# Side-chain substitutions in a minibinder against a BolA-like protein

The target was a BolA-like protein from Pezizomycotina: MEDAIREKITTHLAPRTLQIHNDSHLHAHHSAMRGVTSRETHFRVVISSDAFKGKMQPARHRLVYGLLKDEMAKEGGIHALQLRTMTLEEEDKRREKEEEAEERARTCKD

The starting minibinder had the sequence: DPPPVYRRVIIYQNEKGYWMAKFFAENGPEVILIFEDGAKSAEEAIADARDFLEGAPGVTYLVGDKPEDDQ

A model of the two together, with the target as the first chain:
């Protein structure tokens, strides 16, 4: 499941950042069934891509959701999906703000 | 199988103050969207969530605390 998500996102969006977090084991237990991996049902996906440039957040989310619709519909597939989407510019600005805030917090202590 | 029908959306802020929407379907997976830099208020987050659903009728939007898992 994670590999399928990675392949589709990489192929269609050419992301600079792609983080796929499988949180299935941090949620409820699923029935153990031989030959079925229910541990791949809860995912948090963080994507930065230039493909999001000029798109509003709802459109970006629909684009990603559409790429993964088969994985979302499959039995034993994605049960819960959390999406975070950024342009490359947005990611750079966010990282810069985070670094400045951390450094300011350290240097404001005298 | 029919496509998911979303009936309820919970609008909330995460611990970093980003607006989130959790979409609850009758028959389908839950979806959580982070409106980083897109929504600056609950009203904007509701508008973005409605836009994600392309204006689908019959959807209730609620502003509240972060929903518990698997509600």
């Amino acid at each position: 499941m994670e590999d399928a998500i990675r392949e589709k996102i990489t192929t269609h969006l050419a992301p600079r950042t792609l983080q796929i977090h499988n949180d299935s084991h941090l949620h409820a237990h699923h029935s153990a069934m031989r030959g079925v991996t229910s541990r791949e049902t809860h995912f948090r996906v963080v994507i930065s891509s230039d493909a999001f440039k000029g798109k509003m957040q709802p459109a970006r989310h629909r684009l990603v959701y559409g790429l993964l619709k088969d994985e979302m519909a499959k039995e034993g597939g994605i049960h819960a999906l959390q999406l975070r989407t950024m342009t490359l510019e947005e990611e750079d600005k966010r990282r810069e703000k985070e670094e400045e805030a951390e450094e300011r917090a350290r240097t404001c202590k005298d | 199988d029919p496509p998911p029908v979303y009936r309820r959306v919970i609008i909330y802020q995460n611990e970093k103050g980003y607006w989130m929407a959790k979409f609850f379907a009758e028959n389908g997976p839950e979806v959580i969207l982070i409106f980083e830099d897109g929504a600056k208020s609950a009203e904007e987050a509701i508008a973005d969530a409605r836009d994600f659903l392309e204006g689908a009728p019959g959807v209730t939007y609620l502003v509240g605390d972060k929903p518990e898992d698997d509600q």

All structures and effects on binding described here were computational predictions, not measurements.

## The third strand and its flanking regions

In trial 1, the binder variant Gly38Ser was predicted to behave much like the starting sequence, which remained the working design. Serine rested against target Gln57, which glycine had only grazed, but this added loop contact brought no evident benefit.

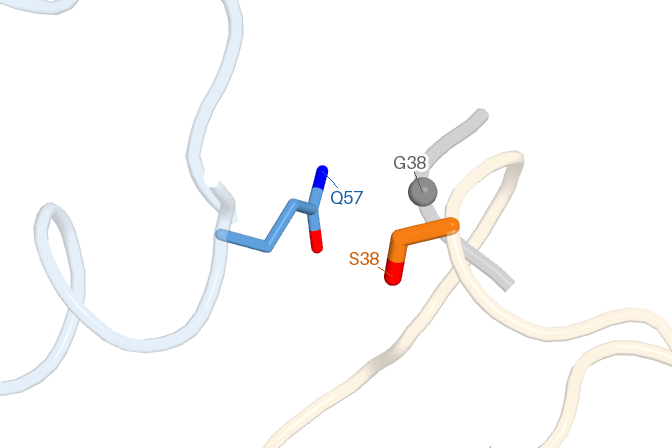
Gly38Ser beside target Gln57, with the old side chain in gray, the new one in orange and target residues in blue. These views use one predicted model apiece and draw its polar contacts as dashes; a bond that most other predictions lack is treated as absent in the text.

With Glu36Asp and Asp51Glu in trial 2, the modelled hold on the target was essentially unchanged, and neither was kept. In the binder's third strand, the shorter Asp36 preserved the salt bridges to target Arg84 and Arg94. In its helix, Glu51 still contacted target Pro58 and Arg62 but lost the salt bridge to the latter.

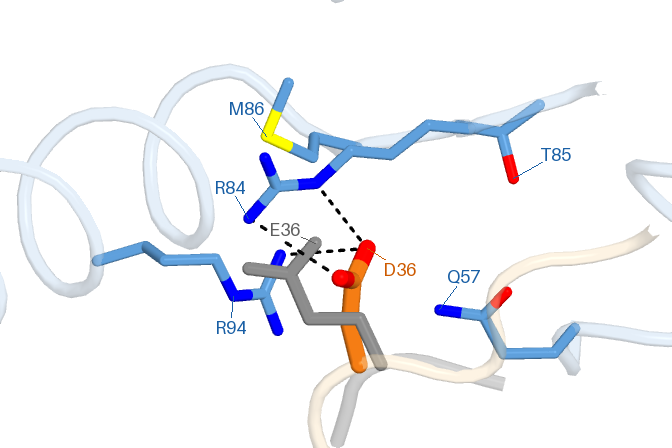
Glu36Asp among target Gln57, Arg84, Thr85, Met86 and Arg94.

In trial 3, the variant combining Gly28Lys and Ile32Thr had a stronger predicted bond with the target and became the working design. Lys28 hydrogen-bonded to the backbone of target Ala73 from a loop position that had lacked a stable contact. The binder shifted, and the backbone pairing of strand residue 32 moved from target Leu81 and Leu83 to His79 and Leu81. Neither substitution could be credited alone.

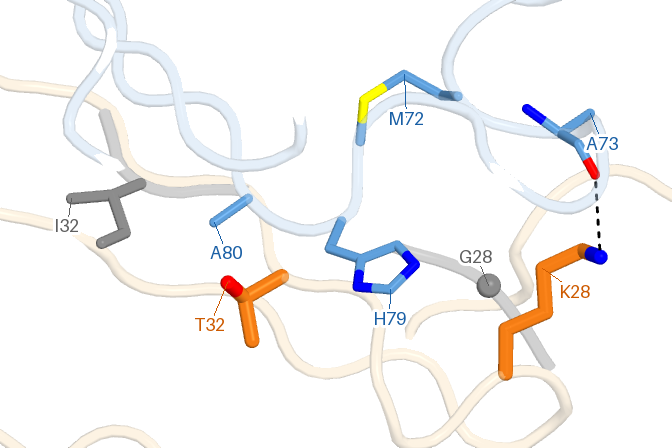
Gly28Lys and Ile32Thr near target Met72, Ala73, His79 and Ala80, with the old binder superposed on the new pose.

According to the model, Ile34Thr in trial 4 probably enhanced recognition, and it was carried forward. Like isoleucine, threonine paired with the backbone of target Leu81 and Leu83 and lay against Gln82, so its own contacts did not explain the gain. Nearby, binder Glu36 exchanged target Arg84 and Arg94 for Arg44, and binder Asp37 gained contacts with target Arg84 and Thr85.

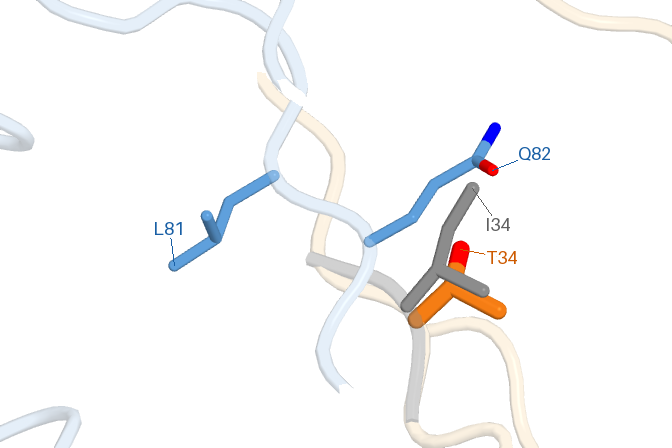
Ile34Thr beside target Leu81 and Gln82.

## The binder helix

The binder bearing Phe52Gln, in trial 5, fell far below the working design in predicted binding. Phe52 had lain against His61, Arg62 and Tyr65 on a target helix, whereas the variant could not be placed reliably on the target. Polar glutamine presumably could not replace the broad nonpolar face of the ring.

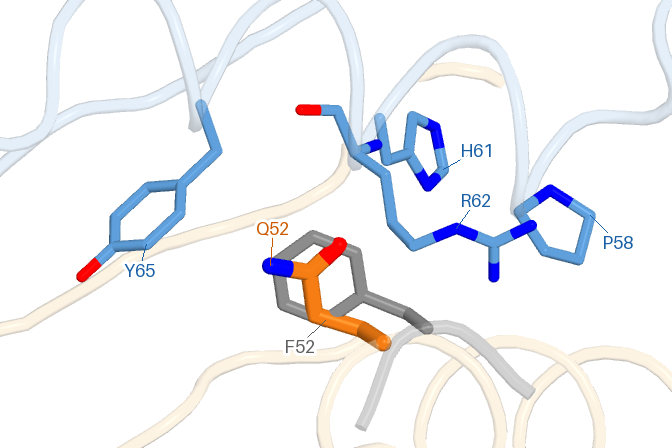
Phe52Gln with target Pro58, His61, Arg62 and Tyr65.

## The paired strand and the loops near target Tyr65 and Ala73

In trial 6, the variant with Val31Ser and Glu36Ser was modelled as a compromised binder and set aside. Residue 31 was marginal to the interface in either form. Ser36 hydrogen-bonded to target Gln82 and Leu83 but gave up the salt bridge to Arg44. Either the lost charge or serine's modest strand propensity may have been responsible.

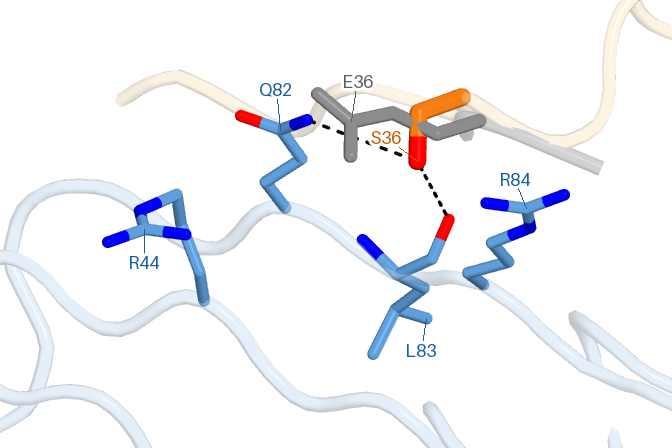
Glu36Ser with target Arg44, Gln82, Leu83 and Arg84.

With Tyr6Asn and Thr34Ser in trial 7, the computed hold loosened greatly. Asn6 lost the packing and hydrogen bond that tyrosine had made with target Tyr65, and Ser34 no longer paired with target Leu81. The binder shifted, and its Pro4 and Lys28 lost contacts with target Ala73. The damage could not be apportioned between the substitutions.

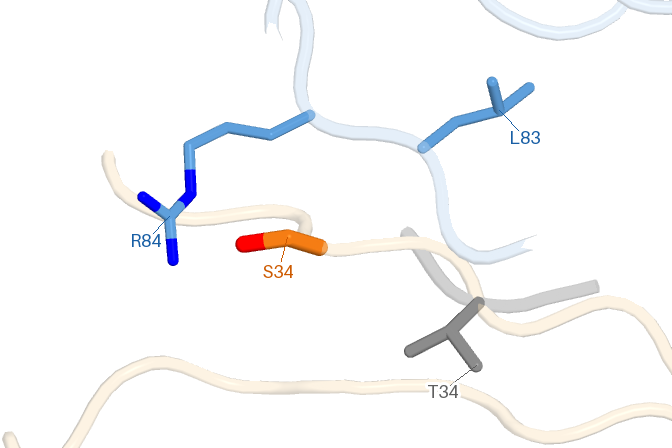
Thr34Ser near target Leu83 and Arg84, with the old binder superposed on the new pose.

In the Tyr6Phe variant of trial 8, the predicted bond was about as strong as in the working design, which was retained. Phenylalanine gave up the hydrogen bond to target Tyr65 but still leaned on that residue, suggesting that the ring mattered more than the hydroxyl at this loop position.

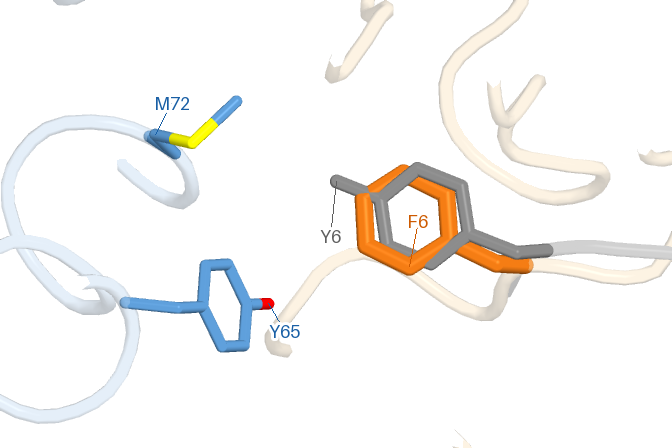
Tyr6Phe beside target Tyr65 and Met72.

According to the model, Lys28Leu in trial 9 probably impaired recognition, and by a wide margin. Leucine, whose side chain cannot donate a hydrogen bond, lost lysine's attachment to target Ala73. Binder Pro4 also parted from target Met72 and Ala73, so Lys28 may have helped to seat the binder's N-terminal segment.

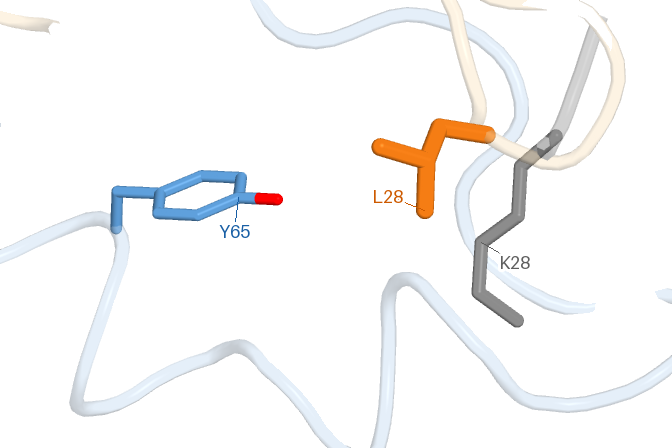
Lys28Leu and target Tyr65, with the old binder superposed on the new pose.

The binder bearing Thr34His, in trial 10, was predicted to underperform the working design. Histidine kept the backbone pairing with target Leu83 but traded Leu81 and Gln82 for His61 and Arg84. The binder moved, breaking the hydrogen bond from its Lys28 to target Ala73. A bulky ring may have suited this strand alignment less well than compact, β-branched threonine.

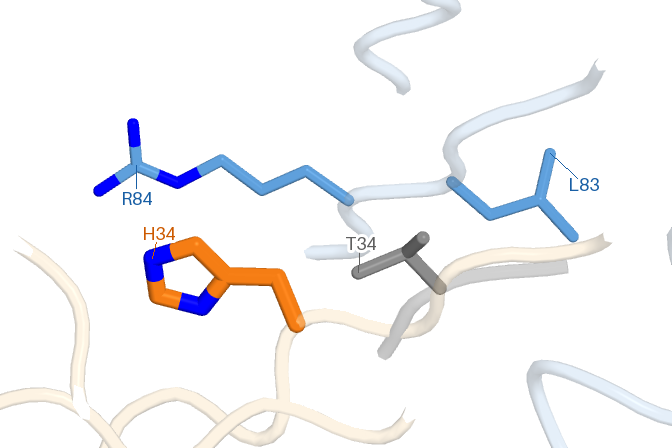
Thr34His near target Leu83 and Arg84, with the old binder superposed on the new pose.

In trial 11, the variant with Leu33Val and Thr34Ser behaved in the model as a severely compromised binder. The shorter Val33 still met target Tyr65 but no longer reached Leu81, while Ser34 reproduced threonine's contacts. Lost hydrophobic packing was a plausible cause, although serine, also present in trial 7, could have contributed by making the strand less stable.

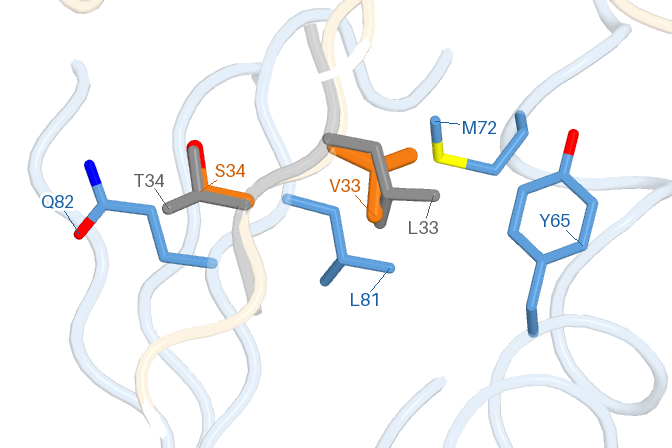
Leu33Val and Thr34Ser with target Tyr65, Met72, Leu81 and Gln82.

With Phe35Tyr in trial 12, the predicted hold loosened sharply. Phenylalanine had contacted target His61 and Leu83 from the strand, but tyrosine retained only His61. The added hydroxyl was probably difficult to accommodate beside the nonpolar leucine.

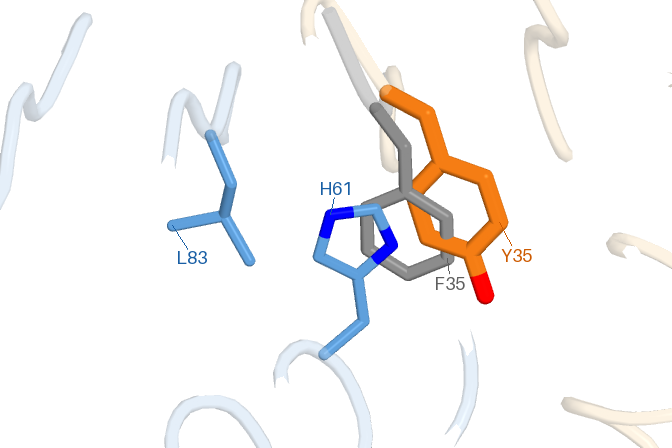
Phe35Tyr beside target His61 and Leu83.

## The ends of the strand and the surface around target Tyr65

In the Glu30His variant of trial 13, the computed bond was weaker than in the working design. Glutamate had rested on target His79, which the new histidine only brushed, and binder Glu36 lost its salt bridge to target Arg44. An acidic loop residue may have complemented target His79 better than another imidazole.

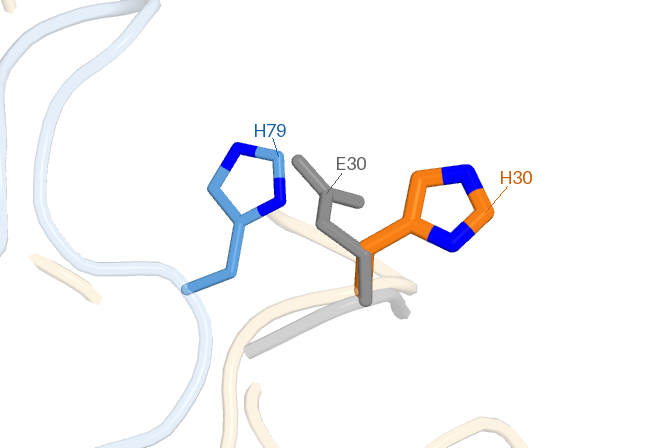
Glu30His beside target His79.

According to the model, Gly38Gln in trial 14 probably enhanced recognition, and it entered the working design. Glutamine kept the backbone hydrogen bond to target Gln57, packed against that residue and hydrogen-bonded to target Glu90. Binder Glu36 returned from target Arg44 to Arg84 and Arg94, and binder Tyr18 regained target Arg94. Serine had contacted Gln57 without benefit in an earlier background, so glutamine's longer reach may have been the difference.

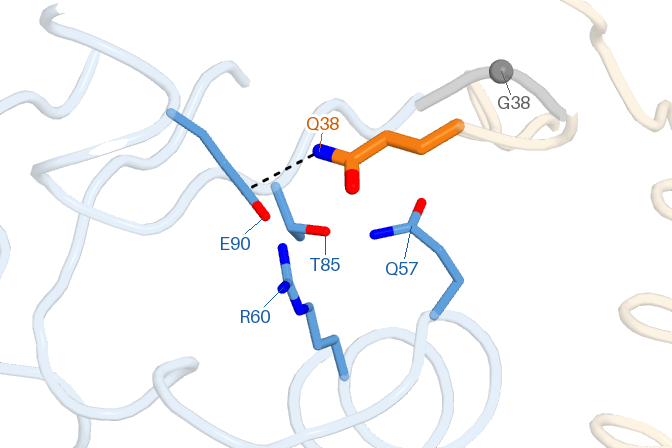
Gly38Gln with target Gln57, Arg60, Thr85 and Glu90.

The binder bearing Glu30Asp and Leu33Ser, in trial 15, was predicted to fall far short of the working design. Asp30 replaced packing against target His79 with a hydrogen bond, while Ser33 lost target Tyr65 and scarcely reached Leu81. As in trial 11, this suggested a need for nonpolar bulk at binder position 33, although neither trial isolated it.

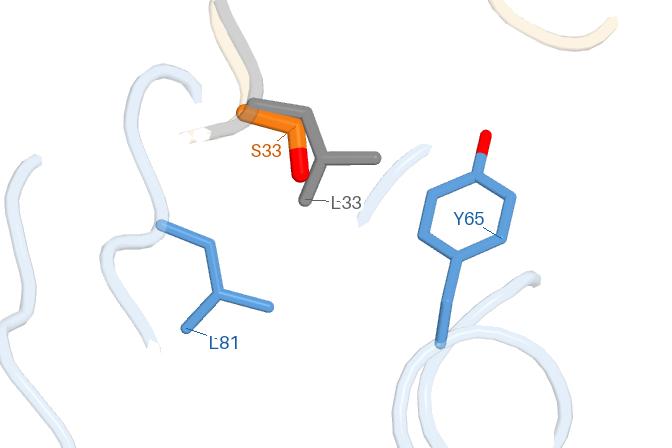
Leu33Ser beside target Tyr65 and Leu81.

In trial 16, the variant with Tyr6Phe and Asp37Leu was modelled as an improved binder, and both substitutions were kept. Phe6 stayed against target Tyr65 without the hydrogen bond. Leu37 only skimmed target Gln57 and His61, whereas aspartate had packed against Gln57. Binder Asp1, Pro3 and Leu33 gained contacts with target Ala73, Lys69 and Met72, respectively. The earlier neutrality of Tyr6Phe hinted at a role for Leu37 or for the combination, but leucine's own contacts offered no explanation.

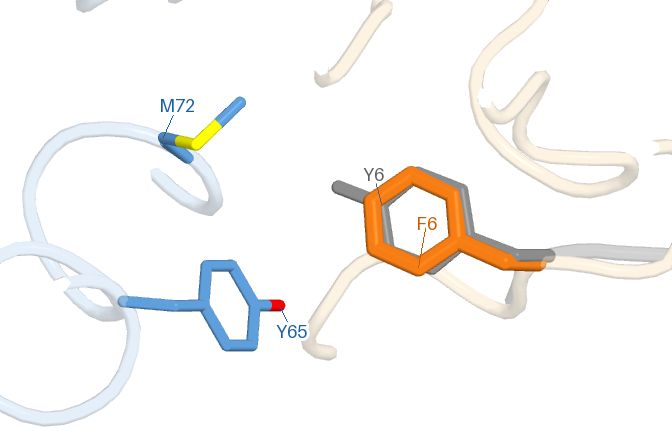
Tyr6Phe with target Tyr65 and Met72.

## The interface as a whole

The best design came from trial 16 and carried Tyr6Phe, Gly28Lys, Ile32Thr, Ile34Thr, Asp37Leu and Gly38Gln. It was predicted to bind far better than the starting design, and its interface was modelled with confidence.

Its sequence was: DPPPVFRRVIIYQNEKGYWMAKFFAENKPEVTLTFELQAKSAEEAIADARDFLEGAPGVTYLVGDKPEDDQ

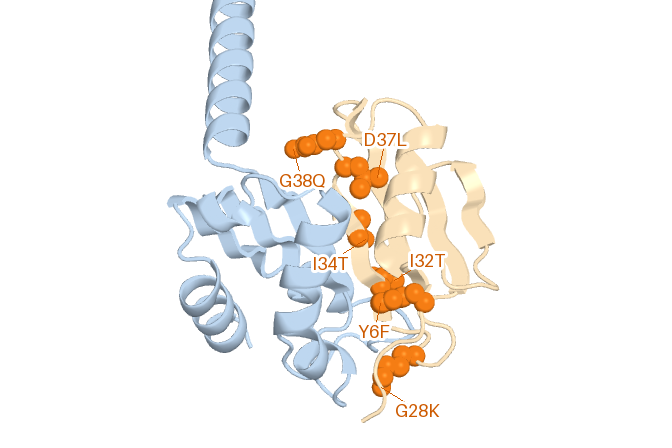
The final complex, with the target in pale blue, the binder in pale orange and side chains that differ from the start as orange spheres.

The predictions favored a binder strand whose residues 32, 34 and 36 paired with the backbone of target His79, Leu81 and Leu83, with threonine the best residue tried at 34. Beside this pairing, they favored large nonpolar side chains: binder Leu33 against target Tyr65, Met72 and Leu81, binder Phe35 against target His61 and Leu83, and binder Phe52 against target His61, Arg62 and Tyr65. An aromatic ring at binder position 6 also covered target Tyr65.

At the margins, the preferred binder residues were long and polar: Lys28 reaching the backbone of target Ala73, Glu30 against target His79, and Gln38 spanning target Gln57 and Glu90. An acid at binder position 36 complemented the target's arginines. The predictions argued against glutamine at binder position 52, tyrosine at 35, leucine at 28 and histidine at 30 or 34. On the less direct evidence of paired substitutions, they also disfavored smaller residues at 6 or 33 and serine along the strand.